The target is a YxeA family protein from Enterococcus.

Target sequence: MKKIIFTALPFLLASGGIFYWYHDNYGTNDYYTKINQAGTRTYIGEGAGHKVYKYRYKLASFNACGEELDIDFNSRKDHPMKKDAYLIVHVNHKKGVMGWEEIAKSQLPKKAENHLN

Starting nanobody binder, numbered sequentially along the chain: QVQLVESGGGLVQAGDSLTLSCAASGRTDSIVTMGWFRQHPGKEREFVASISLSLGSTYYADSVKGRFTISRDDVKNMVYLQMNSLKPEDTAVYYCAAIAGGGYPNDPDYYDYWGQGTQVTVSS

Predicted structure:
């Protein structure tokens, strides 16, 4: 019984450390925003012998509790994102915006919606 | 990298049902959306359905609304397309696809990963 406890405890602590590291490096928290700016066409670099441009957005975003986070991210294409679209944005505190999806206004949490209209 | 493998295609009669499956493997933690497209002979791929992996919300092309249902199994990393009341015009190669990062679910240009496709044939 004591041998099982001694072997299980280091395993549980190591598993907790690996879980924390993974979440800290790859986990995201959800924020909500509105594309209420035109974006800035920004040179990103070169790809396949061509200059690559995307539109940069600096927006206020709000989580389900209404807490604000300023986000800074680029469009994925060389054209603006849809004006007045609502997004859920997946933010990692170290890496920034990791992804986004367009959502309907009805899908906004109430506290986030209060800040976005 | 992400790999997508479709299964469940085949030959069925008009009015029948069929379920397509898509197994995702690899670095799937960046995937925000999975969807189904189809390509009729000689035509461009067209949007069929999508599901948000964060919210569970679903979108459907008008031509399949009420007949098709997209769903997911997070434990198995699977996405399904239940196709009911099949019509001959549903005959196409069906592709599973996934968005990494961000995109609009009905625009194929935003999908980063694509399966090889599975043939669905609906005879009258």
């Amino acid at each position: 019984m004591k041998k099982i406890i001694f072997t299980a405890l280091p395993f549980l602590l190591a598993s907790g450390g690996i879980f924390y590291w993974y979440h800290d490096n790859y986990g995201t928290n959800d924020y909500y925003t509105k594309i209420n700016q035109a974006g800035t066409r920004t040179y990103i670099g070169e790809g396949a012998g061509h200059k690559v441009y995307k539109y940069r957005y600096k927006l206020a975003s709000f989580n389900a509790c209404g807490e604000e986070l300023d986000i800074d991210f680029n469009s994925r294409k060389d054209h603006p994102m849809k004006k007045d679209a609502y997004l859920i944005v997946h933010v990692n505190h170290k890496k920034g915006v990791m992804g986004w999806e367009e959502i309907a206004k009805s899908q906004l949490p109430k506290k986030a919606e209060n800040h976005l209209n | 990298q992400v790999q997508l493998v479709e299964s469940g295609g085949g030959l069925v009669q008009a009015g029948d049902s069929l379920t397509l499956s898509c197994a995702a493997s690899g670095r799937t933690d960046s995937i925000v959306t999975m969807g189904w497209f189809r390509q009729h002979p000689g035509k461009e791929r067209e949007f069929v359905a999508s599901i948000s992996l964060s919210l569970g919300s679903t979108y459907y092309a008008d031509s399949v609304k009420g007949r098709f249902t997209i769903s997911r199994d997070d434990v198995k990393n699977m996405v399904y397309l239940q196709m009911n009341s099949l019509k001959p015009e549903d005959t196409a190669v069906y592709y599973c696809a996934a968005i990494a990062g961000g995109g609009y679910p009905n625009d194929p240009d935003y999908y980063d990963y694509w399966g090889q496709g599975t043939q669905v044939t609906v005879s009258s």

Every structure and outcome here comes from computation, and no affinity has been measured.

## Variant 1: G101F, Y110L

The G101F/Y110L form of the binder is predicted to grip the target far less tightly. In the starting design, our first incumbent, CDR3's Gly101 makes a backbone hydrogen bond with the target's Trp100, while Tyr110 lies against the target's Arg76 and Lys77. The variant has no reliable placement, so neither change can be singled out.

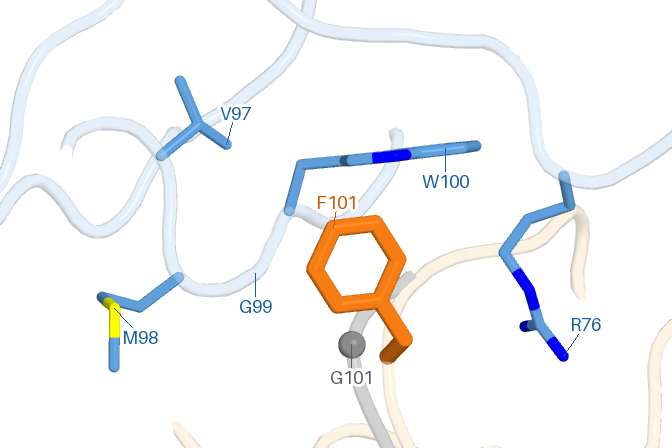
G101F near the target's Arg76 and Trp100, with the old side chain gray, the new one orange and target residues blue. Only one of the repeated predictions is pictured each time, with dashes for its possible hydrogen bonds; the discussion ignores those that don't recur across predictions.

## Variant 2: V32L, S57T, Y110L

Compared with the incumbent, V32L, S57T and Y110L produce roughly equivalent predicted binding. In CDR1, Val32 touches the target's Glu101, and the longer leucine also reaches His90 and Gly99. However, CDR2's Thr57 loses serine's hydrogen bond to the target's Gln107, and backbone bonds to Arg76 and Lys77 disappear. Gains and losses may cancel.

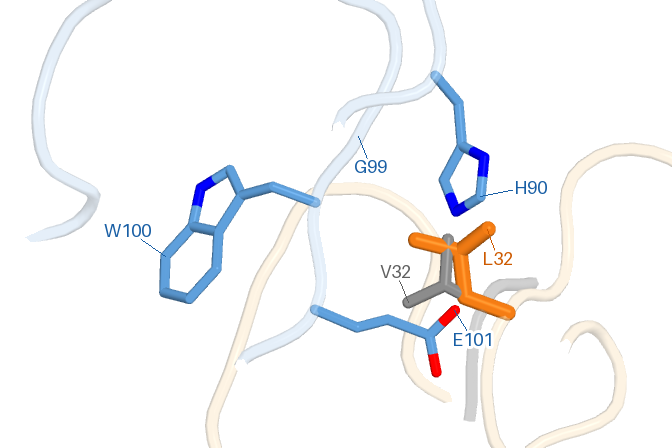
V32L beside the target's His90, Gly99 and Glu101.

## Variant 3: P105I, Y110L

If the binder undergoes P105I and Y110L, its complex is expected to form far less readily. CDR3's Pro105 has no lasting target contact to lose, though removing its ring could loosen the loop. The variant's position is too uncertain to test that idea.

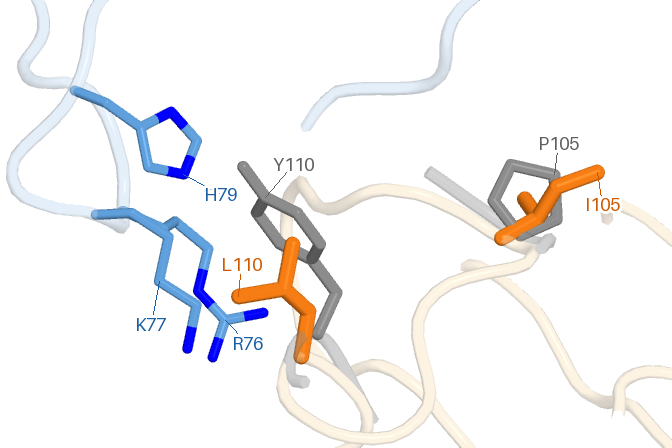
Y110L and P105I overlaid on the incumbent's pose, with the target's Arg76, Lys77 and His79.

## Variant 4: D29G, Y104R

The D29G/Y104R form is predicted to grip about as tightly. CDR1's Asp29 only grazes the target. CDR3's Tyr104 rests against the target's Lys82, Trp100 and Glu102 and hydrogen-bonds to Lys82's backbone. Arginine trades much of this for a salt bridge to Glu102, while bringing positive charge close to Lys82, plausibly an even exchange.

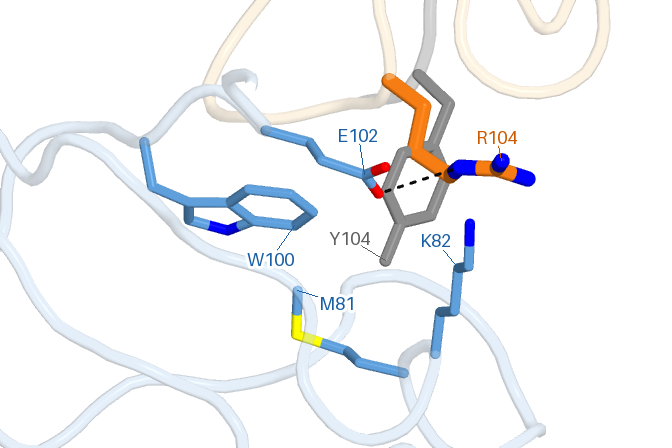
Y104R among the target's Lys82, Trp100 and Glu102.

## Variant 5: V32L, P105I

V32L with P105I produces tighter predicted binding, and this variant becomes the incumbent. Leu32 again extends beyond the target's Glu101 to His90 and Gly99, so covering more of those strands probably helps. Ile105, like proline, makes no steady contact here, but it could influence the loop's shape, and the credit cannot be divided.

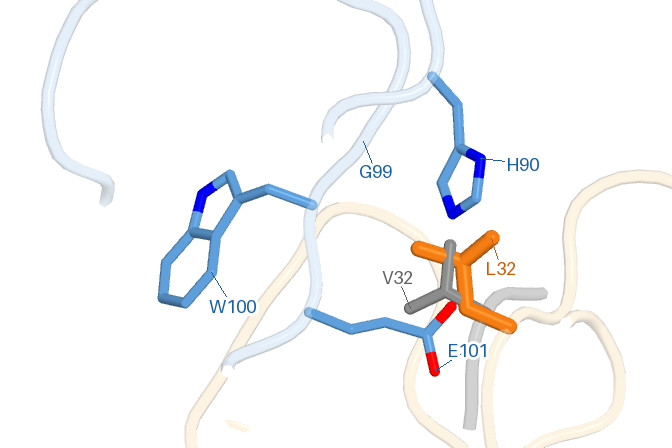
V32L with the target's His90, Gly99 and Glu101.

## Variant 6: L32R, L55I, D112L

With L32R, L55I and D112L, the complex is expected to form far less readily. The changes put charge where Leu32 fits, reshape CDR2's contact with the target's Ile88, and remove the acid with which CDR3's Asp112 salt-bridges the target's Arg76. Any could matter, and no trustworthy structure emerges to separate them.

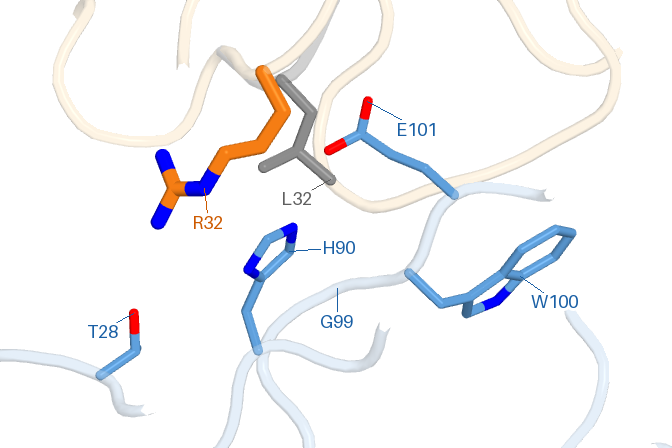
L32R overlaid on the incumbent's pose near the target's His90 and Glu101.

## Variant 7: T33S, S57T, Y110L

The T33S/S57T/Y110L form is predicted to grip far less tightly. In the incumbent, CDR1's Thr33 brushes the target's Glu101, Ser57 bonds to Gln107, and Tyr110 meets Arg76 and Lys77. The variant cannot be placed with confidence, and these contacts do not explain so large a loss.

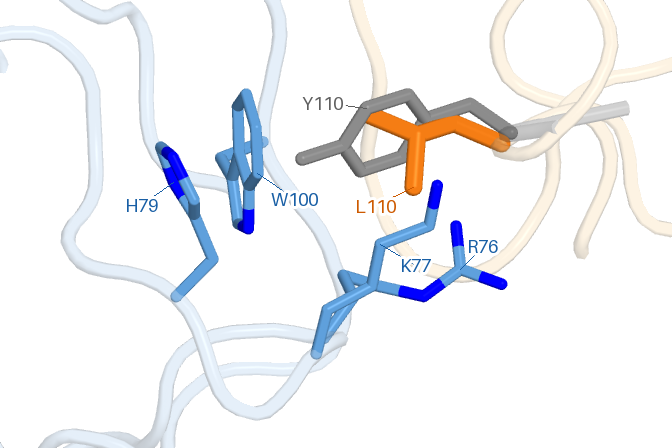
Y110L near the target's Arg76, Lys77 and Trp100.

## Variant 8: S57T, G101F

S57T and G101F produce predicted binding roughly equivalent to the incumbent's. This time Thr57 keeps the hydrogen bond to the target's Gln107. Phe101 loses glycine's backbone bond to the target's Trp100 but settles against Arg76. Aromatic rings pair well with arginine's flat, charged group, which may offset the loss.

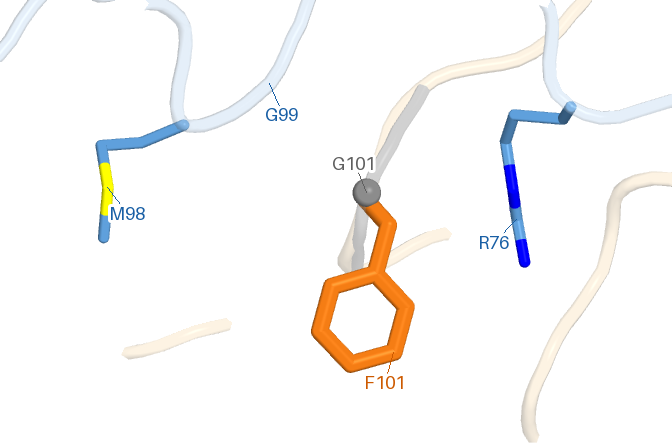
G101F beside the target's Arg76, Met98 and Gly99.

## Variant 9: G101F, Y110L

If the incumbent undergoes G101F and Y110L, its complex is expected to form far less readily. Both new side chains touch the target's Arg76, but backbone bonds from binder position 101 to Trp100 and from Asp109 to Lys77 are lost. New CDR1 hydrogen bonds to the target's Tyr22 and Glu101 apparently cannot compensate. More side-chain contact need not mean a better fit.

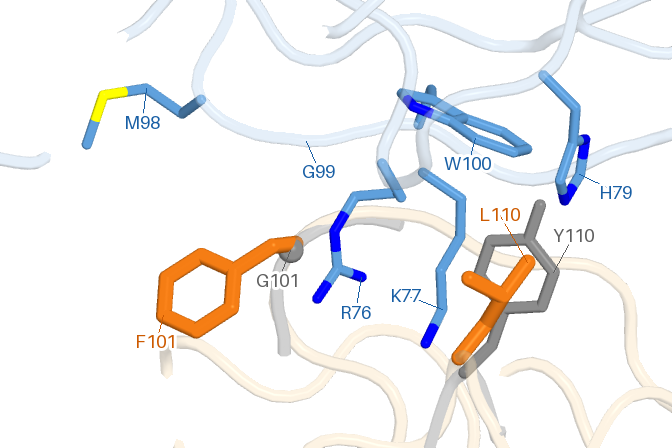
Y110L and G101F around the target's Arg76, Lys77 and Trp100.

## Variant 10: G101F, G102I, G103W

The G101F/G102I/G103W form is predicted to grip far less tightly, and no dependable pose emerges. The binder's Gly102 normally bonds through its backbone to the target's Arg76, while Gly103 skims Trp100 and Glu102. Glycine lets a backbone bend and approach closely, so loading this whole stretch with bulk probably obstructs it.

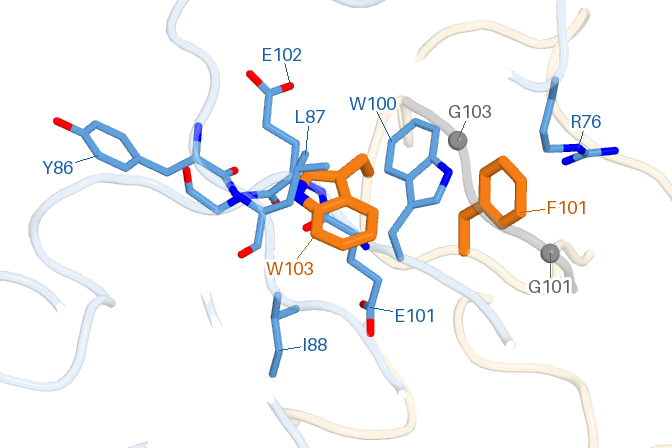
G101F and G103W overlaid on the incumbent's pose, with the target's Arg76, Trp100 and Glu102.

## Variant 11: T33N, G103K, Y104I

T33N, G103K and Y104I produce far looser predicted binding, with no reliable placement. Gly103 again acquires a large side chain. Meanwhile, isoleucine cannot reproduce Tyr104's broad aromatic face or its side-chain hydrogen bonding near the target's Lys82. Both are plausible causes, and T33N cannot be excluded.

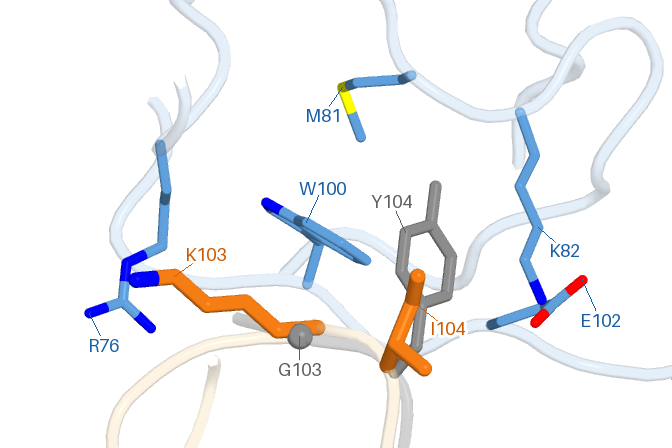
Y104I and G103K overlaid on the incumbent's pose near the target's Lys82, Trp100 and Glu102.

## Variant 12: L53W, S57T

With L53W and S57T, the complex is expected to form far less readily. Thr57 retains the bond to the target's Gln107, and CDR2 position 53 has no steady target contact before or after. Earlier tolerance of S57T casts suspicion on the bulky tryptophan, but the contacts offer no explanation.

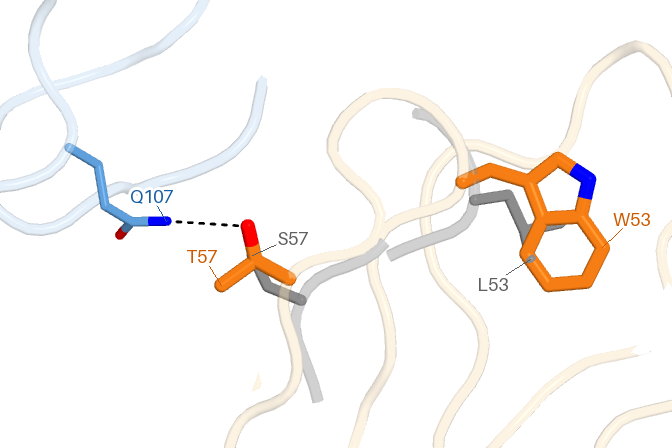
S57T and L53W with the target's Gln107.

## Variant 13: L32I, S54T, Y59R

The L32I/S54T/Y59R form is predicted to grip less tightly. Isoleucine branches closer to the backbone than leucine and only grazes the target's His90 and Glu101. In CDR2, Thr54 keeps serine's bond to Glu101 and adds contact with His90, Arg59 remains peripheral like tyrosine, and Ser57 loses its bond to Gln107. The poorer fit at binder position 32 may contribute.

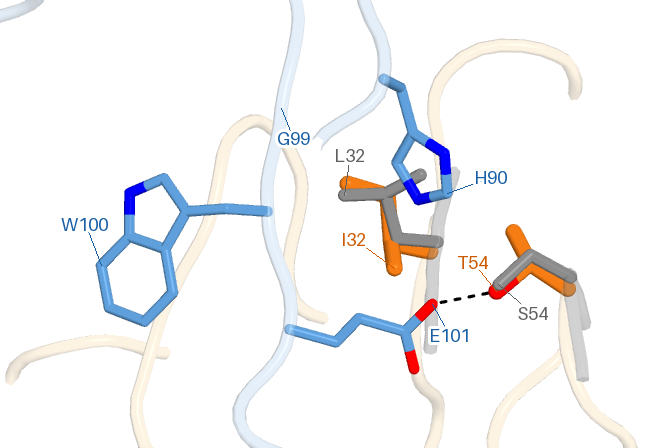
L32I and S54T near the target's His90 and Glu101.

## Variant 14: T33S, G101F, Y110L

T33S, G101F and Y110L produce tighter predicted binding, and all are carried into the new incumbent. Phe101 now lies against the target's Arg76 while preserving the backbone bond to Trp100, and Leu110 touches Arg76, Lys77 and Trp100. The binder's Tyr59 gains a bond to the target's Ala104 backbone, although Ser57 and Asp109 lose their hydrogen bonds.

Only T33S distinguishes this from variant 9, so it makes the difference in this setting. Like threonine, serine hardly touches the target's Glu101, suggesting an indirect effect, perhaps room for CDR3 to settle. It offers no such rescue in variant 7.

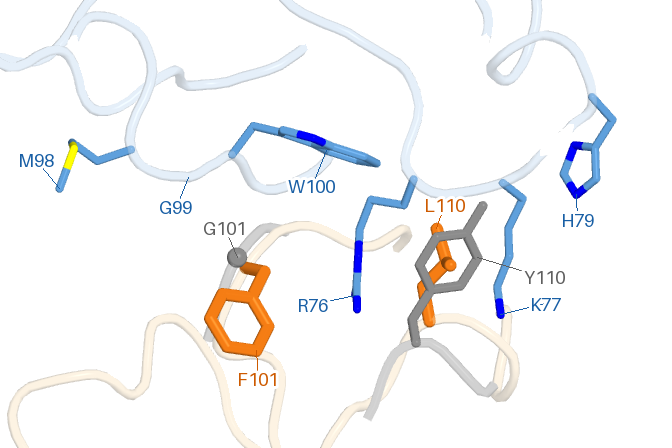
Y110L and G101F beside the target's Arg76, Lys77 and Trp100.

## Variant 15: L32V, I105P, L110Y

If the binder undergoes the reversions L32V, I105P and L110Y, its complex is expected to form far less readily. Val32 loses the target's His90 and Gly99, and Tyr110 loses Trp100. In the incumbent, Ile105 now rests against the target's Glu102 and Ile103 and bonds to Glu102 through its backbone. Proline, which lacks a backbone NH, keeps none of this. These losses probably add up.

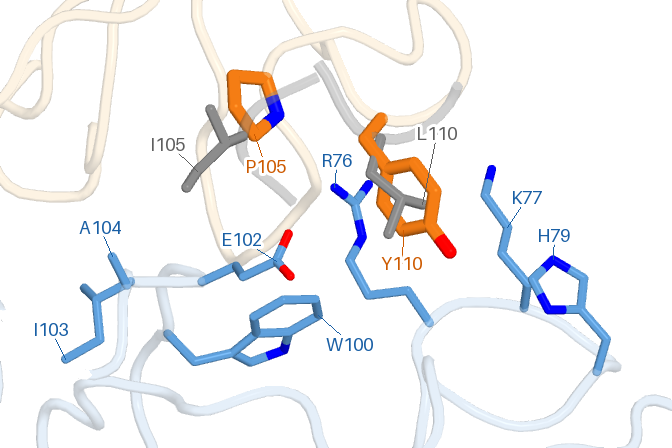
L110Y and I105P with the target's Arg76, Trp100, Glu102 and Ile103.

## Variant 16: G103F, I105L

The G103F/I105L form is predicted to grip far less tightly and cannot be placed reliably. The incumbent's Gly103 makes backbone bonds with the target's Trp100 and Glu102, much like a neighboring strand in a sheet. A ring probably crowds this pairing, consistent with the other bulky replacements here, though I105L may contribute.

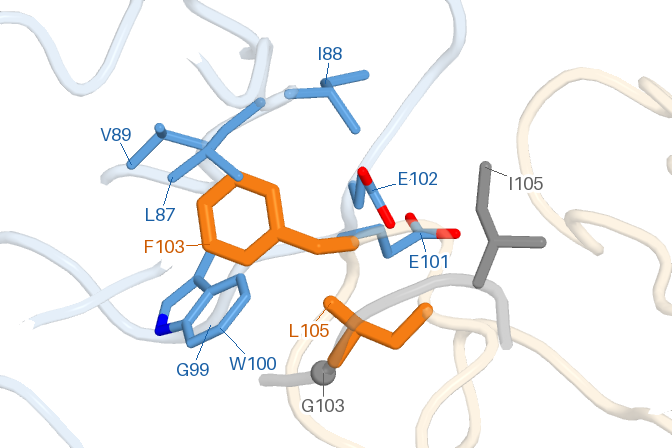
G103F and I105L overlaid on the incumbent's pose along the target's Trp100, Glu101 and Glu102.

## What this target wants

The best design overall is variant 14, carrying V32L, T33S, G101F, P105I and Y110L. It has a confidently modelled interface and is predicted to bind far better than the start.

Final sequence: QVQLVESGGGLVQAGDSLTLSCAASGRTDSILSMGWFRQHPGKEREFVASISLSLGSTYYADSVKGRFTISRDDVKNMVYLQMNSLKPEDTAVYYCAAIAFGGYINDPDLYDYWGQGTQVTVSS

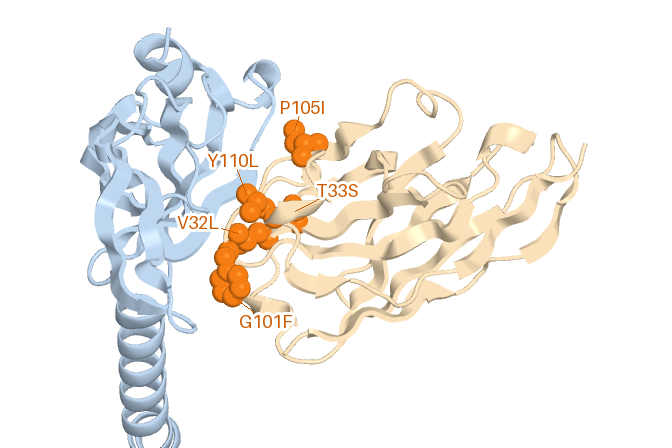
The final complex, target pale blue and binder pale orange, with changed side chains as orange spheres.

The predictions favor a CDR3 whose backbone pairs with the target's Trp100 to Glu102 strand. Keep glycine at binder positions 102 and 103, and isoleucine at 105. Tyr104 covers the target's Met81, Lys82, Trp100 and Glu102, although arginine appears tolerable in an earlier background. Around the target's Arg76, the favored arrangement is aromatic Phe101, aliphatic Leu110 and acidic Asp112, with the first two helping only alongside the small Ser33.

Elsewhere, the models favor the binder's Leu32 against the target's His90 and Gly99, hydroxyls at binder positions 52 and 54 for Glu101, hydrophobic Leu55 against Ile88, and Tyr59 at Ala104. They discourage bulk at binder positions 102 and 103, probably tryptophan at 53, and replacing Leu32 or Asp112. Most of this evidence comes from combined changes, so evaluate each substitution together with its neighbors.